Fitting a minibinder to ribosomal protein uS15

The binder covered a mostly helical face of bacterial uS15, a protein of the small ribosomal subunit, where leucines and valines lay among positively charged side chains. All structures and outcomes described here were computed predictions, not laboratory measurements.

Target sequence: MTKKAEELKMHEKDTGSSEVQIALLTGKIETLSAHIKQFKKDKHSSVGLLRAVNRRKKLLEYLKKNKFDSYKNVLTQLNLRK

Starting sequence of the 91-residue binder: QKKLKKMIKILKKMIKEYDEKEKSEEEKEIIKDLKDILDRLEDIQEDYDEVANLSEEDDPELFKLLEKDLKIVSNFLIEQAKELIKKLKSQ

In silico complex, binder last:
Amino acid sequence: MTKKAEELKMHEKDTGSSEVQIALLTGKIETLSAHIKQFKKDKHSSVGLLRAVNRRKKLLEYLKKNKFDSYKNVLTQLNLRK
Amino acid sequence: QKKLKKMIKILKKMIKEYDEKEKSEEEKEIIKDLKDILDRLEDIQEDYDEVANLSEEDDPELFKLLEKDLKIVSNFLIEQAKELIKKLKSQ
Repeated sequence: MTKKAEELKMHEKDTGSSEVQIALLTGKIETLSAHIKQFKKDKHSSVGLLRAVNRRKKLLEYLKKNKFDSYKNVLTQLNLRK
Repeated sequence: QKKLKKMIKILKKMIKEYDEKEKSEEEKEIIKDLKDILDRLEDIQEDYDEVANLSEEDDPELFKLLEKDLKIVSNFLIEQAKELIKKLKSQ
């Protein structure tokens, strides 16, 4: 029971969660990027933007290592966005 | 990257020159903000160097995405530095 439950939890947690987080971070990056261009005195938004960029970078590196087909699909879609 | 390195050089020079002077409280605050920006720009330069090592030839799509991200952040900080430099010189 314990061993099988752990295997199910790992697969359920790993199913598409990185891709979802990348999509959410991409939206956050776009929102913060637009915000800092409009409100140049907001020091705190640049910190949040850099954190979101670095977190997305780490998730992409994870996909590259562990889910290469998903990585290529996600990366192509991200580079097609304006 | 050229802009980033140029601004880092400018900030280091200006901060060194202004550290030797007697300064008003407003000038002290501006210099503190410029030092913070310099630290952040140097962190971004390290990220640029890491990205170049990881992906420019081997994974150009990843390099393009990451370079774009870092350019957005660095350009924002460079513009903030330019505004503060103008303010400092007008003192």

The binder's third helix laid Leu62, Leu65, Leu66, Ile72, Val73 and Phe76 along this face, and its Gln80 hydrogen-bonded to the backbone of target Lys40. Binder Asp33, Glu50, Asp59 and Asp69 formed salt bridges with target Lys43, Lys57, Lys64 and Arg56, respectively. Each variant was made from, and compared with, the best design so far, called the parent sequence.

The first variant combined D33T, D59M, L62V and Q80R, and its predicted affinity was far lower than that of the parent sequence. It could not be placed reliably on the target. Removing the acidic partners of target Lys43 and Lys64 may have hurt, as may shortening the leucine against target Leu60 and Leu75. The changes were discarded.

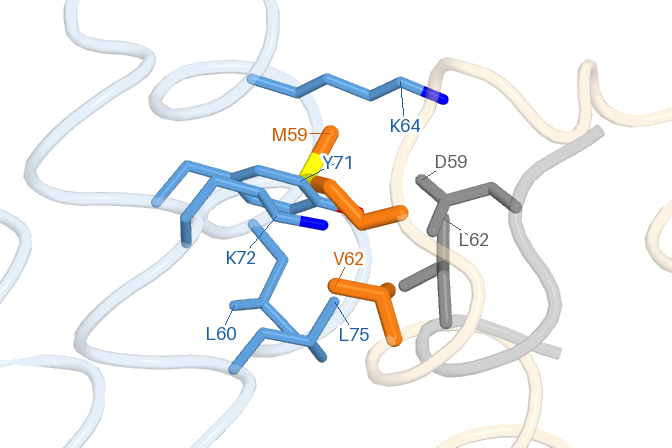
L62V and D59M laid onto the parent's pose near target Leu60, Lys64, Tyr71 and Leu75, with old side chains gray, new ones orange and target residues blue. Here and below, any dashes link polar atoms that lie close in one sampled model; a bond that most other predictions lack is treated as absent in the text.

For D43E, the computed result was tighter binding. In the binder's second helix, Asp43 had made no lasting contact, whereas Glu43 just reached target Leu50. The extra methylene preserved the charge and probably helped by extending its reach, although so faint a contact explained little. The change was kept.

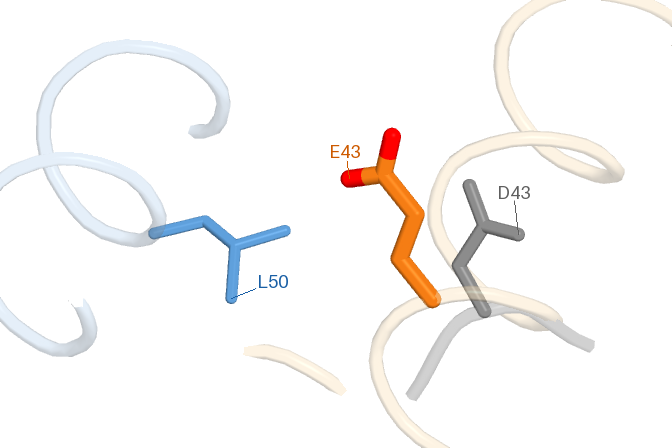
D43E beside target Leu50.

The set E22D, R40M and I72M was predicted to outperform the parent sequence by a wide margin, and replaced it. Binder Arg40 had only grazed target Val47 and Leu50, while Met40 settled against both and against target Lys43. A flexible, uncharged chain plausibly suited this hydrophobic patch and its basic border better. Binder Met72 met target Leu49 where Ile72 had met Ser33, and binder loop position 22 stayed out of contact. Binder Asp36 also gained a salt bridge to target Lys43, and binder Glu43 a hydrogen bond to target Asn54.

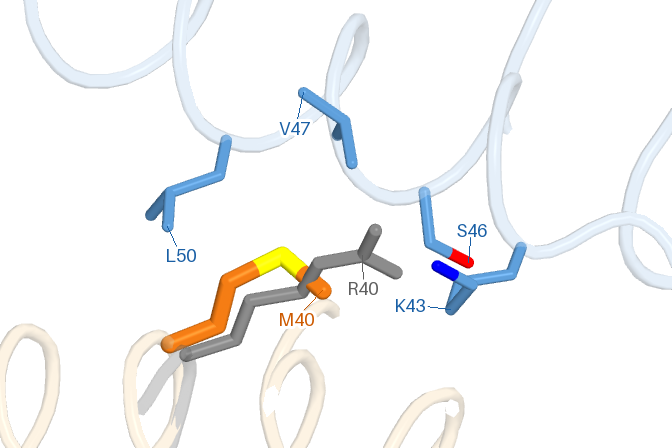
R40M with target Lys43, Ser46, Val47 and Leu50.

The variant carrying L65F, L70F and F76L was modelled as affinity-enhancing and became the parent sequence. Binder Leu65 had touched target Leu75 and Leu78, and the broader Phe65 added Arg56, Leu60 and Lys82. Binder Phe70 reached target Lys57, which Leu70 had not, while binder Leu76 retained target Ser33, Ile36 and Lys37 but gave up Leu49. The new rings may have helped by covering more surface, including the hydrocarbon stems of basic residues.

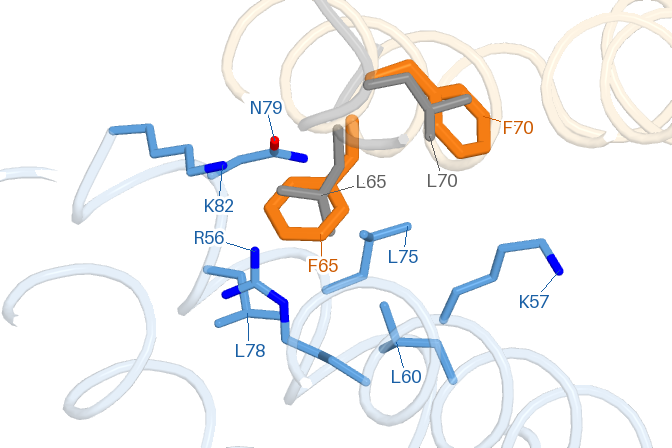
L65F and L70F with target Arg56, Lys57, Leu60, Leu75 and Leu78.

When D33Y, F65N, V73R and L76H were introduced, predicted binding was greatly weakened, and they were dropped. No dependable arrangement emerged. Binder Val73 had rested on target Leu49, Leu50 and Val53, a presumably poor setting for a long, charged arginine. Losing the binder's Phe65 ring and its Asp33 salt bridge could also have contributed.

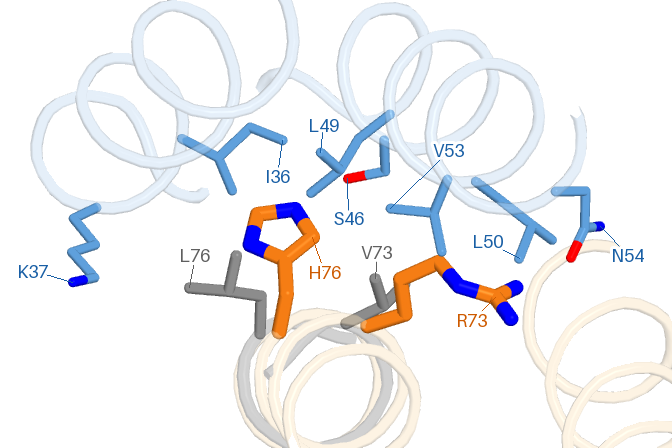
V73R and L76H laid onto the parent's pose near target Ile36, Leu49, Leu50 and Val53.

A variant with E17K, D47N and L54Y was expected to come out about level with the parent sequence, which was retained. Binder Asn47 turned a slight contact with target Asn54 into a hydrogen bond, binder Tyr54 made a new one to target Glu61, and binder position 17 remained off the interface. Such bonds may have gained little because they replaced bonds to water.

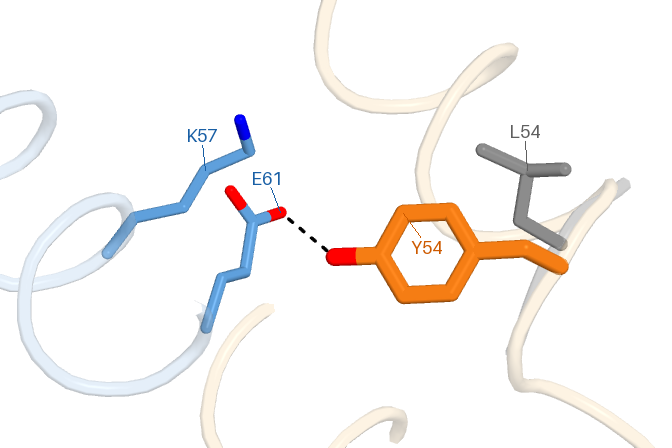
L54Y near target Lys57 and Glu61.

With M40R, F65L, M72L and L76F, modelled affinity appeared far lower, so the parent sequence stood. Three changes restored starting residues. Binder Arg40 again merely brushed target Val47 and Leu50, and binder Leu65 held only target Leu75 and Leu78. Binder Leu72 touched more of the target than Met72 had, but this apparently could not offset the packing lost elsewhere.

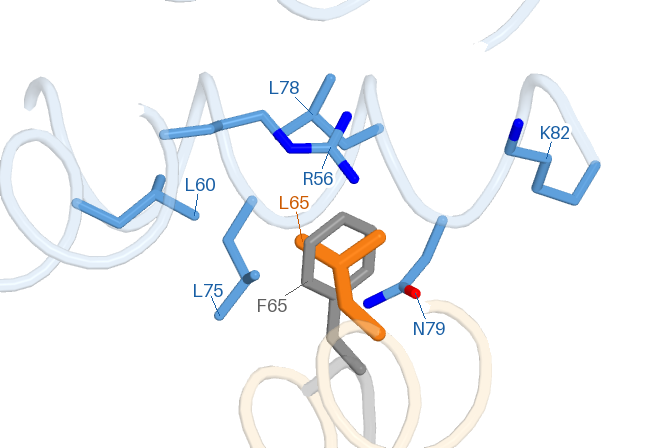
F65L among target Arg56, Leu60, Leu75, Leu78 and Lys82.

For M40Y, L62R, L66F and D69W, computation gave much weaker binding, and the variant was set aside. Its position on the target was uncertain. Arginine brought charge to where binder Leu62 had met target Tyr71 and Leu75, tryptophan removed the acid paired with target Arg56 and Lys82, and three new aromatic side chains may have crowded the interface.

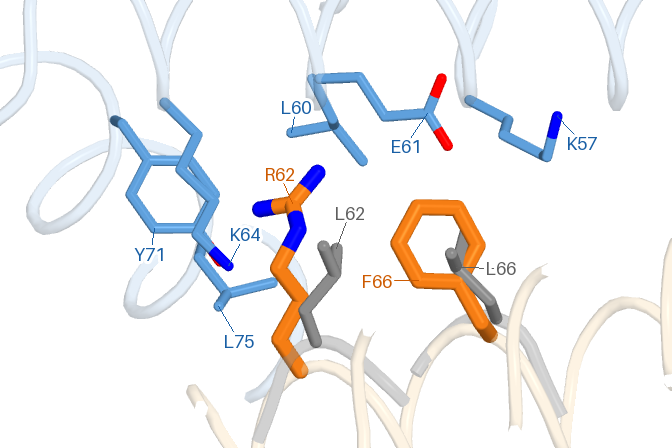
L62R and L66F laid onto the parent's pose near target Lys57, Leu60, Tyr71 and Leu75.

The single change Q80N was predicted to underperform the parent sequence and was not kept. Binder Gln80 had hydrogen-bonded to target Ser46 and to the backbone of target Lys40 and Asp42, whereas Asn80 scarcely reached Lys40. Both residues carry an amide, so asparagine was probably just too short to deliver it to the target's loop.

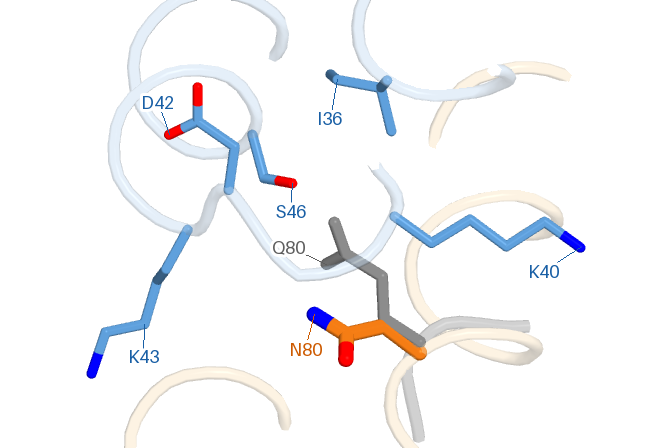
Q80N with target Lys40, Asp42 and Ser46.

Variant D69H was modelled as strongly affinity-lowering and was rejected. Binder Asp69 had lain against target Val53 while forming salt bridges with Arg56 and Lys82, and with histidine there was no trustworthy placement. A bulkier, largely neutral ring presumably could not replace a carboxylate between two positive charges.

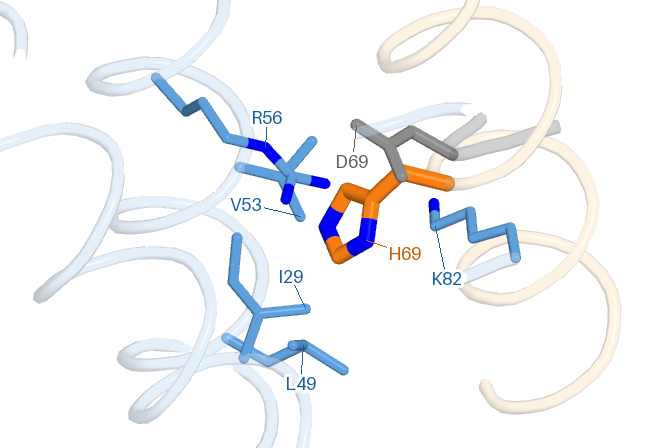
D69H laid onto the parent's pose near target Val53, Arg56 and Lys82.

When D36N, L62F, F70L and Q80A entered the parent sequence, predicted binding fell sharply, and none was retained. The new contacts could not be established. Alanine could not make the hydrogen bonds of binder Gln80, and F70L removed the ring against target Lys57, but the lost charge at binder position 36 or the added bulk at 62 might also have mattered.

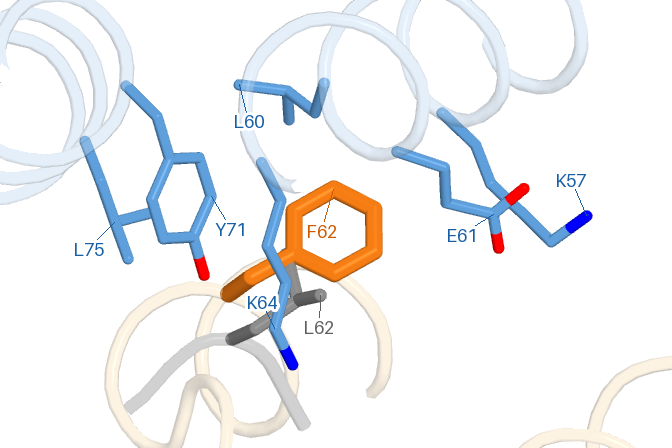
L62F laid onto the parent's pose near target Leu60, Tyr71 and Leu75.

The combination E43D, D47Q, E61M and L76H was expected to finish roughly even with the parent sequence, which stayed. The hydrogen bond to target Asn54 passed from binder Glu43 to Gln47. Binder Met61 kept target Leu75 but lost the glutamate's bonds to target Lys72 and Asn79. Binder His76 hydrogen-bonded to target Ser33 and still covered Ile36 and Lys37, suggesting that L76H had not been the main fault in its earlier variant.

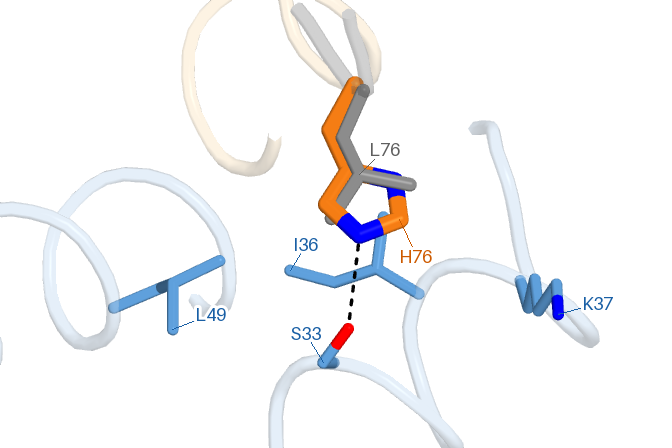
L76H with target Ser33, Ile36 and Lys37.

With D47N, E67A, K68G and L84F, predicted affinity appeared higher, and all four were carried forward. Binder Phe84 lay against target Lys41, where Leu84 had made no stable contact, possibly extending the interface. Binder Asn47 only skimmed target Asn54, as the aspartate had; binder Gly68 grazed target Lys82, and binder Ala67 stayed clear. No one change could be credited, and D47N had already appeared in a neutral variant.

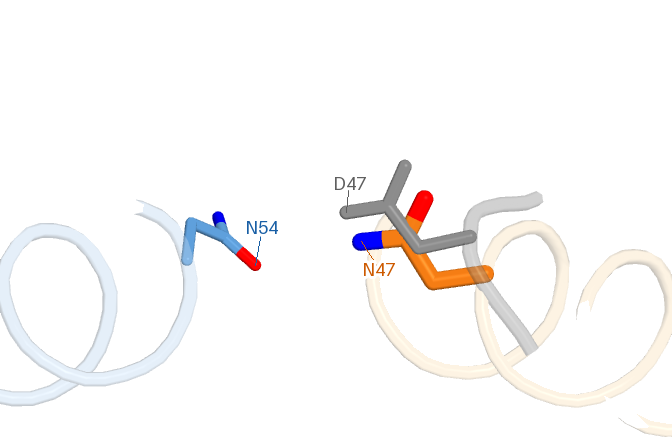
D47N beside target Asn54.

For D33R, F65L, F70W and E83Q, computed binding was far weaker, leaving the parent sequence in place. Binder Arg33 replaced a salt bridge to target Lys43 with a like charge, and binder Leu65 lost target Arg56, Leu60 and Asn79. Binder Trp70 kept target Lys57 but not Val53, while binder Gln83 still met target Lys40. The charge reversal and reduced packing were both plausible causes.

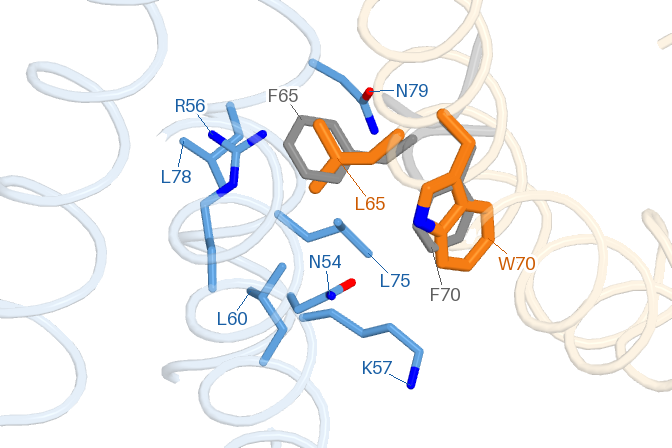
F65L and F70W with target Arg56, Lys57, Leu60 and Leu75.

The change F63Y was predicted to roughly match the parent sequence and was not adopted. Neither ring at this position in the binder's third helix made lasting contact with the target, so the added hydroxyl presumably had nothing to engage.

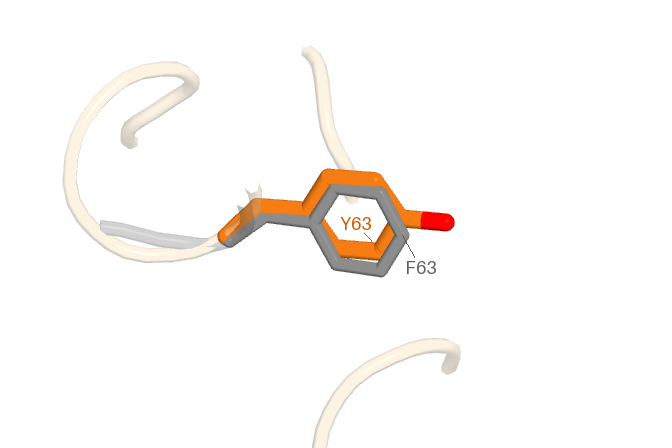
F63Y, with no target residue near enough to be drawn.

Variant K87E was modelled as affinity-preserving, and the parent sequence remained. Binder Lys87 had hardly touched target Lys41, whereas Glu87 formed a salt bridge with it. Water may have screened this peripheral pair, or the accompanying loss of contact between binder Phe70 and target Val53 may have offset it.

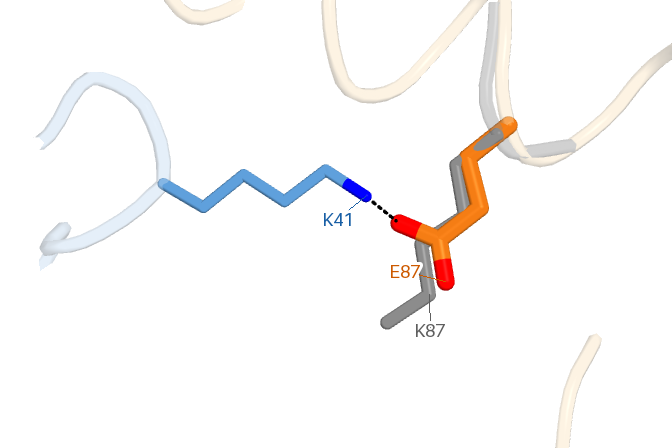
K87E beside target Lys41.

The best design therefore carried E22D, R40M, D43E, D47N, L65F, E67A, K68G, L70F, I72M, F76L and L84F. It was predicted to bind far better than the starting design, through a confidently modelled interface.

Final sequence: QKKLKKMIKILKKMIKEYDEKDKSEEEKEIIKDLKDILDMLEEIQENYDEVANLSEEDDPELFKFLAGDFKMVSNLLIEQAKEFIKKLKSQ

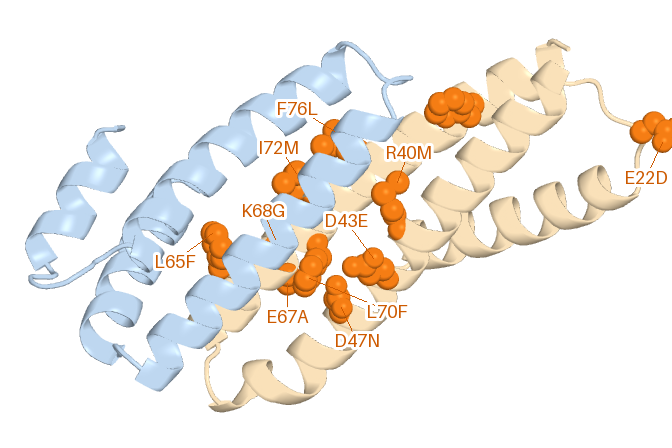
The final complex, with the target pale blue, the binder pale orange and side chains that differ from the start as orange spheres.

Overall, the predictions favored a hydrophobic strip held in place by polar groups of suitable charge and length. Single changes gave the clearest evidence, supporting binder Asp69 against target Arg56, binder Gln80 at the target loop around Lys40, and glutamate over aspartate at binder position 43. Grouped changes suggested, less certainly, binder Met40 on target Val47 and Leu50, phenylalanines at binder positions 65, 70 and perhaps 84, and aliphatic Leu62 and Val73. They also pointed to keeping binder Asp33 and Asp59 opposite target lysines, while binder position 76 seemed to accept either leucine or histidine.

The predictions disfavored variants that brought arginine against this already basic face, shrank binder Phe65, shortened Gln80 or replaced Asp69. Extra hydrogen bonds or salt bridges at the rim did not by themselves improve expected binding.